How do you grip a run of acidic side chains that would rather stay in water, while also covering the greasy patch beside them? That was the problem posed to a nanobody by this site on a bacterial ArsR family transcriptional regulator. None of these binders was made or tested, so every structure and binding effect here is a prediction.

Here was the target: MSFSEHAARDQRLVILQALEEDAGYSHNEHVLRSVLRAFGHAVSRDALRSQLAWLAEQGLIELEESSGVQVASLTPRGEDVATGAARVPGVARPRPGG

And here was the starting nanobody: QVQLQESGGGLVQAGGSLRLSCAASERISSLLSIGWYRQAPGKEREFVATIMRSGPIVYADSVKGRFTISRDNAKNTVYLQMNSLKPEDTAVYYCAAAIRRDGIRYQYWGQGTQVTVSS

Here is the predicted structure of the unmutated complex.
């Protein structure tokens, strides 16, 4: 697994966990970009949108657009992946104990 | 059931400061998250700031640099320090928390506290 594949898998997990931890299960792309930065992932807007598109294709999130801003919402399968109840090869495994 | 009780709202002039408090009936460290949302008249509720169980503090872009979220674990209380307030910060501010217990996720919301910023 290449370095870029490791980074992508980690970023996807961070996005799912942020959505799962949010009381509303949802964040717009600007909040998610700030979350990734807080975890040491400085990503461009286009790179974030690519990760969101990938997660949506896997059925882990739903994407909506409001006034040019993408909003991601967690699906039940996305919640299972975020908590470790399910695994998807392109998403890093959550660490034990949270 | 987690109970959340907000306080500290009020009327303040633009450029002023307020500190909101949210007392939780559970240990802050046992929550998945605890943070603040706000809703202005005629608008949808929006995210303001949260403390995630995993450690990072996250802010909405509109408040970054002006608002600071913090916690006092001994008092089971989360604070939102709001500086350089603007009229567009006028809203009802809600404390919200999520917890997972025995594999089941629960969410809780406070009653809200009004913040009004006059120009």
């Amino acid at each position: 697994m290449s370095f870029s594949e490791h980074a992508a898998r980690d970023q996807r997990l961070v996005i799912l966990q942020a959505l799962e931890e949010d009381a509303g299960y949802s964040h717009n792309e600007h909040v998610l970009r700030s979350v990734l930065r807080a975890f040491g992932h400085a990503v461009s807007r286009d790179a974030l949108r690519s990760q969101l598109a990938w997660l949506a294709e896997q059925g882990l999130i739903e994407l909506e657009e409001s006034s040019g801003v993408q909003v991601a919402s967690l699906t039940p399968r996305g919640e299972d992946v975020a908590t470790g109840a399910a695994r998807v090869p392109g998403v890093a495994r959550p660490r034990p104990g949270g | 059931q987690v109970q959340l009780q907000e306080s500290g709202g009020g009327l303040v002039q633009a450029g002023g400061s307020l500190r909101l408090s949210c007392a939780a009936s559970e240990r802050i460290s046992s929550l998945l998250s605890i943070g603040w949302y706000r809703q202005a008249p005629g608008k949808e509720r929006e995210f303001v700031a949260t403390i995630m169980r995993s450690g990072p503090i996250v802010y909405a872009d509109s408040v970054k640099g002006r608002f600071t979220i913090s916690r006092d674990n001994a008092k089971n209380t989360v604070y939102l320090q709001m500086n350089s307030l603007k009229p567009e910060d006028t809203a009802v501010y809600y404390c919200a928390a999520a917890i997972r217990r025995d594999g089941i996720r629960y969410q809780y919301w406070g009653q809200g506290t009004q913040v009004t910023v006059s120009s």

Residues are numbered sequentially along each chain, not by an antibody scheme. Each round began from the parent sequence, meaning the best design so far.

## Round 1: Ser33 and Gln107

The first binder mutations were Ser33 to Asp and Gln107 to Arg. Ser33, in CDR1, had hydrogen-bonded to the backbone of target Glu21, while Gln107, in CDR3, rested against target Ala23. It would seem that the pair left predicted affinity far lower. No reliable binding arrangement emerged. Aspartate may have been repelled by the acidic stretch, though either mutation could have been responsible.

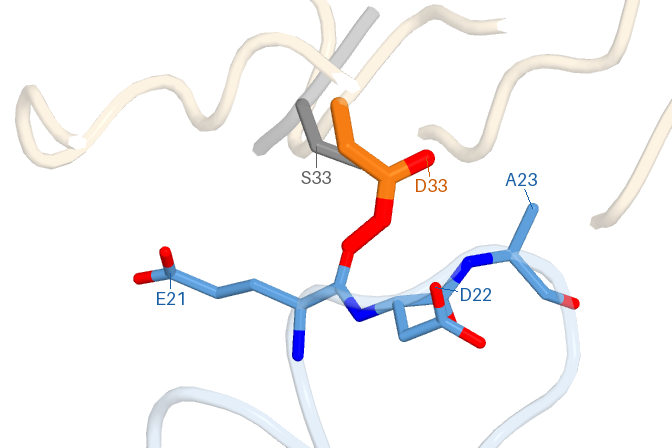
Binder Ser33 (gray) to Asp (orange), with target Glu21, Asp22 and Ala23 in blue. These views use one predicted model apiece and draw its polar contacts as dashes; the text follows the consensus of the predictions, so the two can differ.

## Round 2: Tyr59 and Gln107

Next came Tyr59 to Ala, in CDR2, and Gln107 to Ala. The tyrosine had grazed target Ser34, and the glutamine had touched target Ala23. This variant was predicted to bind more tightly, and became the parent sequence. Both alanines kept those contacts, while binder Arg105 gained target Ala23 and binder Met52 lost target Glu21. Less bulk perhaps let CDR3 settle, but neither mutation was tried alone.

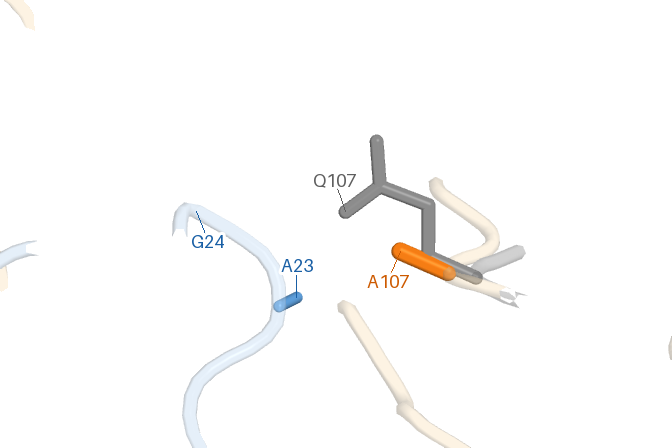
Binder Gln107 to Ala, near target Ala23 and Gly24.

## Round 3: Ala98 and Arg105

Let's talk about Ala98 to Gly and Arg105 to Gly, both in CDR3. Ala98 had brushed target Glu21 and Ala23. Arg105 had hydrogen-bonded to the target backbone at Glu20 and Asp22, and lain against Ala23 and Tyr25. The mutations badly hurt predicted binding, leaving no dependable complex. Glycine could not replace those side-chain bonds, and probably loosened the loop too.

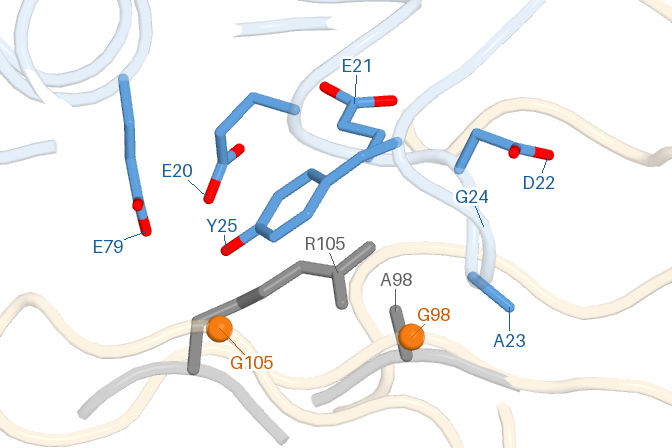
Binder Ala98 and Arg105 to Gly, overlaid on the parent's pose near target Glu20 through Tyr25.

## Round 4: Arg105

Binder Arg105 to Leu changed only that arginine, with its bonds to the target backbone. The mutation greatly weakened modelled binding, and the nanobody's placement became uncertain. Leucine offered neither side-chain hydrogen bonds nor positive charge, both plausibly valuable against this acidic surface.

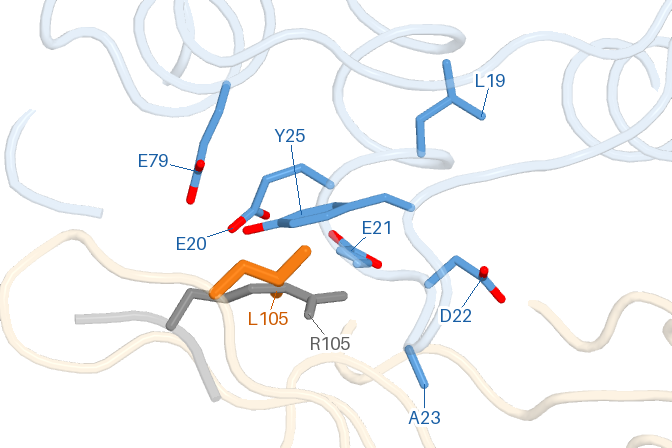
Binder Arg105 to Leu, overlaid on the parent's pose near target Glu20, Asp22 and Tyr25.

## Round 5: Leu32 and Arg105

Leu32 to Asp changed a CDR1 residue touching target Glu21, and Arg105 to Tyr replaced the same backbone-binding arginine. Following these mutations, the nanobody was expected to bind far more weakly. It found no convincing fit. Losing arginine probably sufficed, although another negative charge may have added repulsion.

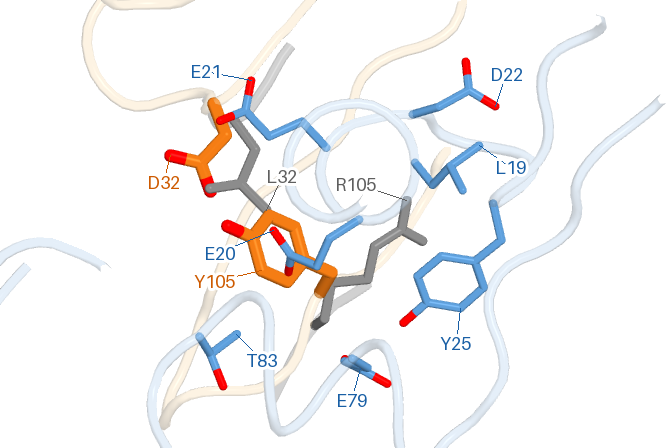
Binder Leu32 to Asp and Arg105 to Tyr, overlaid on the parent's pose near target Glu20, Glu21 and Tyr25.

## Round 6: Ser33 and Met52

Binder Ser33 to Lys and Met52 to Arg replaced the serine bonded to target Glu21 and a CDR2 methionine touching target Ala18. Apparently they left computed affinity much lower, with no trustworthy structure. Positive charge alone was evidently insufficient, perhaps because lysine needed more room or arginine faced nonpolar surroundings.

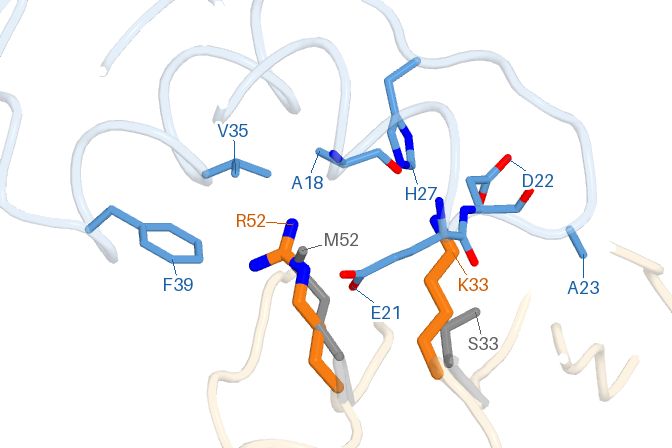
Binder Ser33 to Lys and Met52 to Arg, overlaid on the parent's pose near target Ala18, Glu21 and Phe39.

## Round 7: Leu32 and Pro56

Then came Leu32 to His and Pro56 to Trp. The leucine had met target Glu21, and the CDR2 proline had covered target Ala38 and Phe39. This variant was predicted to bind about as tightly as the parent sequence, which stayed. His32 hydrogen-bonded to target Glu20 and Trp56 kept Phe39, but binder Arg105 and Ala107 lost target Ala23. Gains and losses may have cancelled.

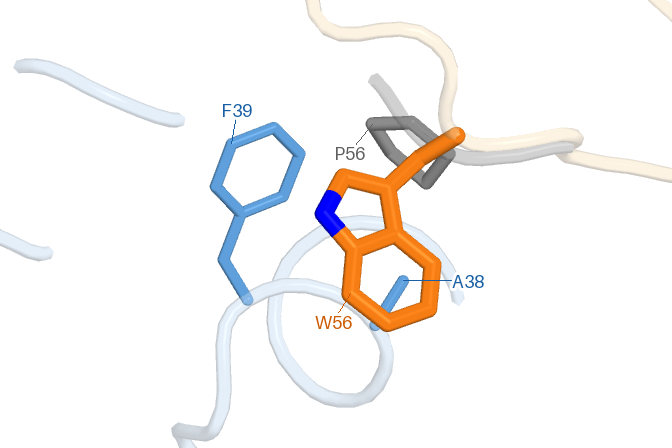
Binder Pro56 to Trp, beside target Ala38 and Phe39.

## Round 8: Met52

Let's turn to binder Met52 to Phe, at the contact with target Ala18. It made essentially no difference to predicted binding and was not kept. The ring reached target Ala18, Glu21, Val35 and Phe39, while binder Pro56 lost Ala38. The greasy patch seemed to accommodate a ring without rewarding it.

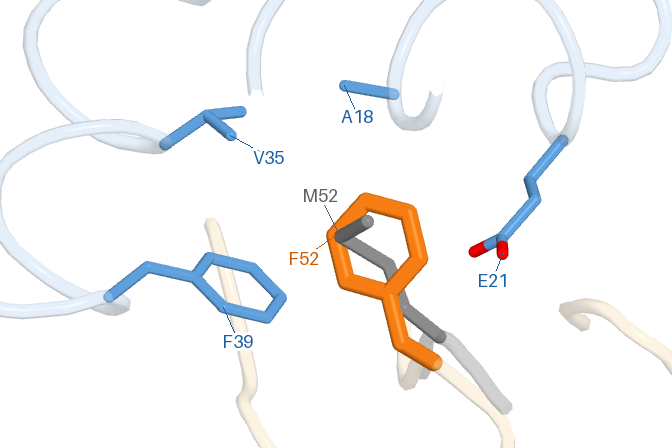
Binder Met52 to Phe, among target Ala18, Glu21, Val35 and Phe39.

## Round 9: Ala107

Binder Ala107 to Tyr put a ring where a methyl group had touched target Ala23. This sharply weakened predicted binding, and no clear binding mode remained. Since glutamine and alanine had both fitted, the rigid ring was probably too bulky.

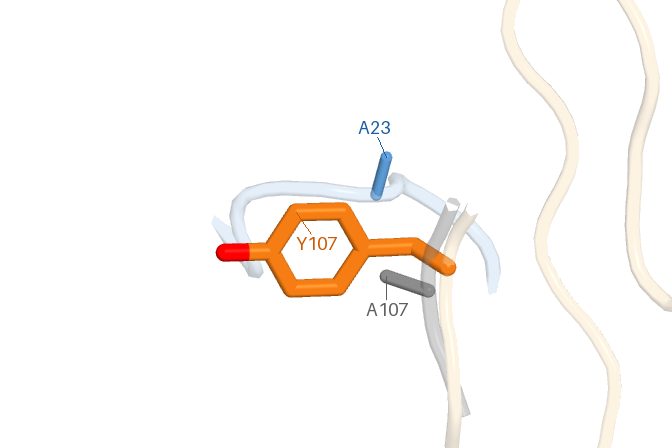
Binder Ala107 to Tyr, beside target Ala23.

## Round 10: Pro56 and Arg105

Binder Pro56 to Ile altered the contact with target Ala38 and Phe39, while Arg105 to Met replaced the partner of target Glu20 and Asp22. Following this pair, modelled binding was far weaker, with no settled orientation. Methionine is long and flexible like arginine, so the missing charged tip was the likeliest cause.

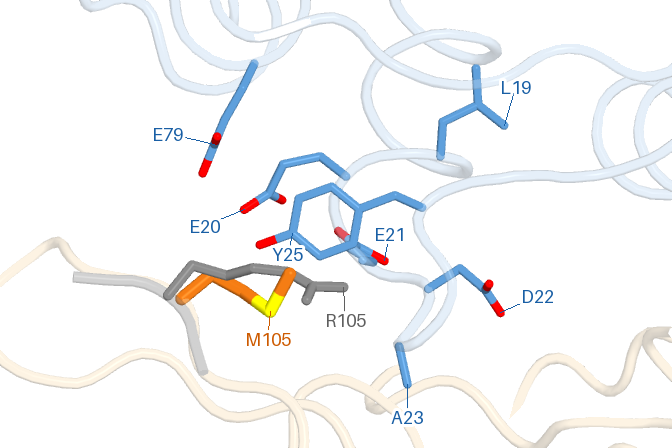
Binder Arg105 to Met, near target Glu20, Asp22 and Tyr25.

## Round 11: Ser54 and Ala98

Now take binder Ser54 to Lys and Ala98 to Asn. The CDR2 serine had hydrogen-bonded to target Glu21, and the alanine had skimmed target Glu21 and Ala23. It would seem that these left predicted affinity higher, and both entered the parent sequence. Lys54 hydrogen-bonded to target Gln17 and leaned on Phe39, while Asn98 bonded to the backbone of target Glu21. Binder Tyr37 also gained a bond to the backbone of target Ala23. This round alone could not apportion the credit.

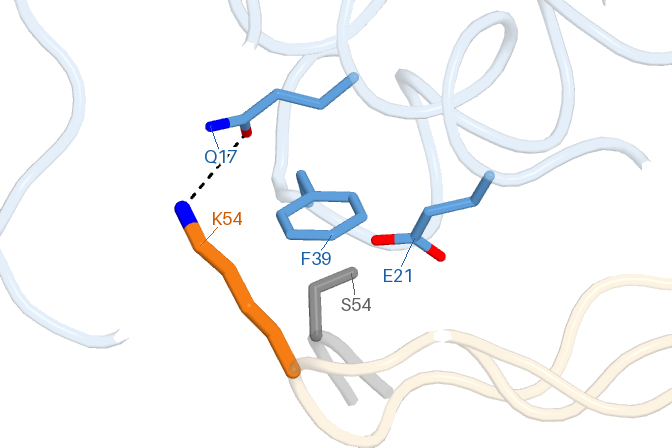
Binder Ser54 to Lys, near target Gln17, Glu21 and Phe39.

## Round 12: Arg53

Arg53 to Gln changed a CDR2 residue that had bonded to target Glu21 through its own backbone, and also to the backbone of target Gly97. This variant was predicted to bind less tightly than the parent sequence. Glutamine kept only the Glu21 bond, suggesting that arginine's reach or charge had contributed.

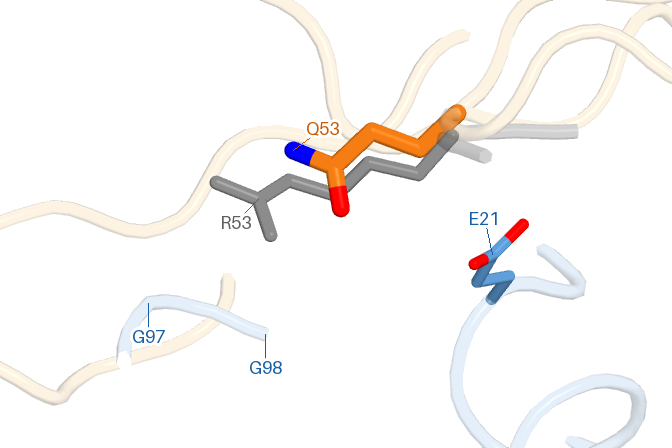
Binder Arg53 to Gln, near target Glu21, Gly97 and Gly98.

## Round 13: Met52 and Pro56

Consider binder Met52 to Tyr with Pro56 to Ile. By now the methionine touched target Ala18, Val35 and Phe39, and the proline touched Phe39. The pair severely hurt predicted binding. Ile56 kept its contact, but Tyr52 left the greasy patch to meet target Glu21 and hydrogen-bond to His27, and hydrogen bonds elsewhere disappeared. Because phenylalanine had been tolerated earlier, the hydroxyl was a suspect, though isoleucine could not be cleared.

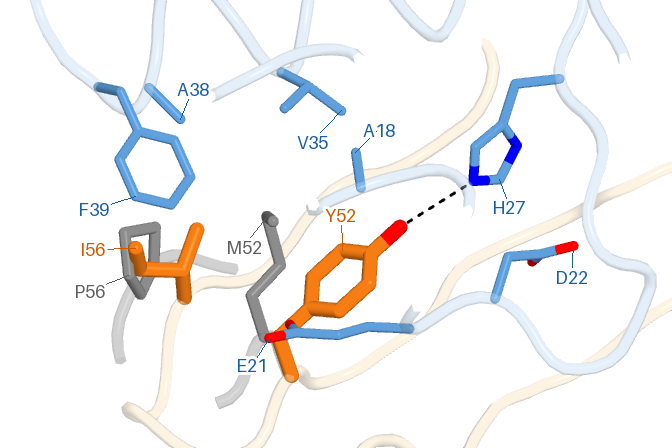
Binder Met52 to Tyr and Pro56 to Ile, near target Ala18, His27, Val35 and Phe39.

## Round 14: Asn98

Binder Asn98 to Ala restored the original residue, removing a bond to the backbone of target Glu21. The mutation strengthened predicted binding and was carried forward. Ala98 only grazed Glu21, but binder Ser33 now nestled against that glutamate, while binder Lys54 lost its bond to target Gln17. Perhaps asparagine's hydrogen bond had never repaid the cost of shedding water. The reversal also isolated Lys54 as the source of the gain in round 11.

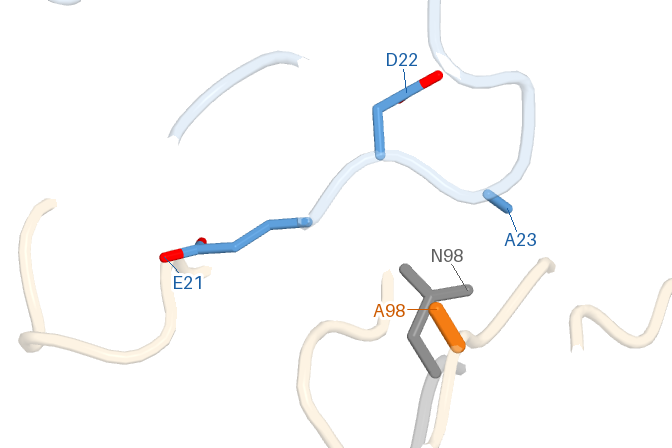
Binder Asn98 to Ala, near target Glu21, Asp22 and Ala23.

## Round 15: Lys54 and Arg105

Binder Lys54 to Leu came with Arg105 to Tyr. The lysine had touched target Phe39 and bonded to the backbone of target Gly98, while the arginine now bonded to target Tyr25 as well as the backbone. After these mutations, expected binding was much weaker. The complex was too uncertain to interpret, but losing arginine again offered a likely explanation.

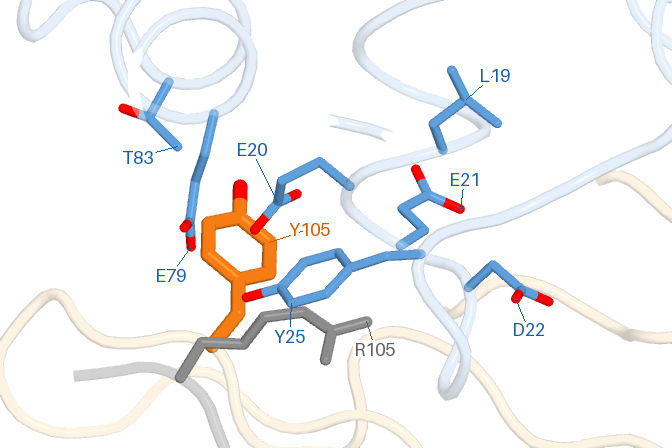
Binder Arg105 to Tyr, overlaid on the parent's pose near target Glu20, Asp22 and Tyr25.

## Round 16: Arg105 and Ala107

Binder Arg105 to Pro and Ala107 to Glu replaced that same hydrogen-bond donor and the methyl group against target Ala23. They appeared to leave computed affinity far lower, with no credible docking. Besides removing arginine, proline may have bent CDR3, while glutamate brought negative charge toward an acidic loop.

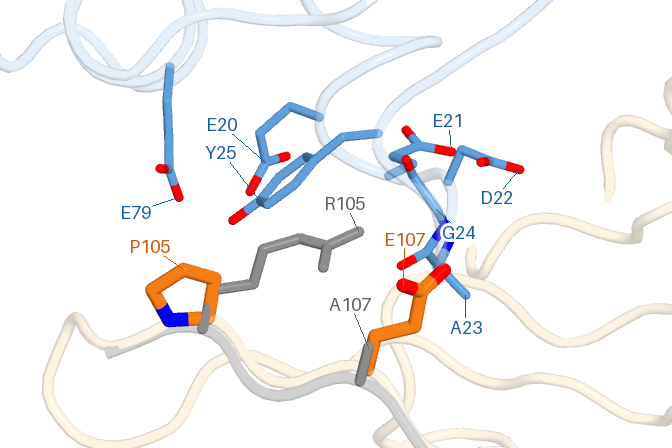
Binder Arg105 to Pro and Ala107 to Glu, overlaid on the parent's pose near target Glu20 through Tyr25.

## Round 17: Ser33 and Lys54

Binder Ser33 to Lys and Lys54 to Thr changed the serine bonded to target Glu21 and the lysine spanning target Phe39 and Gly98. Following them, the nanobody was predicted to bind far more weakly. Lys33 formed a salt bridge with target Asp22 but lacked serine's backbone bond. Thr54 scarcely reached target Phe39, and binder Arg105 lost its bond to target Tyr25. The salt bridge apparently could not cover those losses.

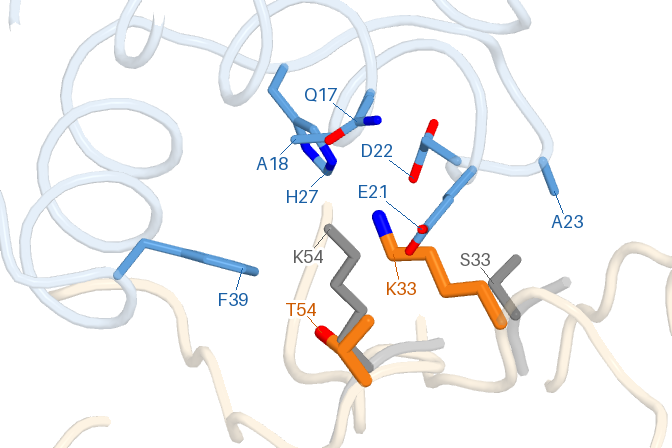
Binder Ser33 to Lys and Lys54 to Thr, near target Glu21, Asp22 and Phe39.

## What the predictions favored

The best design came from round 14 and carried Ser54 to Lys, Tyr59 to Ala and Gln107 to Ala. Its predicted binding was far better than the starting nanobody's, although its interface was modelled with only moderate confidence.

This was its sequence: QVQLQESGGGLVQAGGSLRLSCAASERISSLLSIGWYRQAPGKEREFVATIMRKGPIVAADSVKGRFTISRDNAKNTVYLQMNSLKPEDTAVYYCAAAIRRDGIRYAYWGQGTQVTVSS

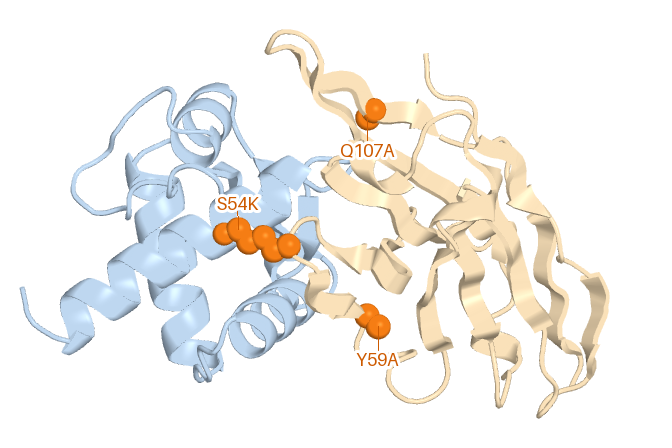
The whole complex, with the target pale blue, the binder pale orange and side chains differing from the start as orange spheres.

So what did this target want? At the acidic stretch, the predictions favored binder residues that hydrogen-bonded to the target backbone: Arg105 above all, and probably a small polar Ser33. Binder Arg100, never varied, added salt bridges to target Glu20 and Glu79. Over the greasy patch, they favored nonpolar Met or Phe at binder position 52, alongside Phe47, Pro56 and Val58. Long, positive side chains suited binder positions 53 and 54, and alanine suited 98 and 107.

The predictions argued against replacing Arg105, shortening Arg53 or putting a bulky ring at 107. Less certainly, because those mutations came in pairs, they disfavored charge at binder position 33 and a polar tip at 52.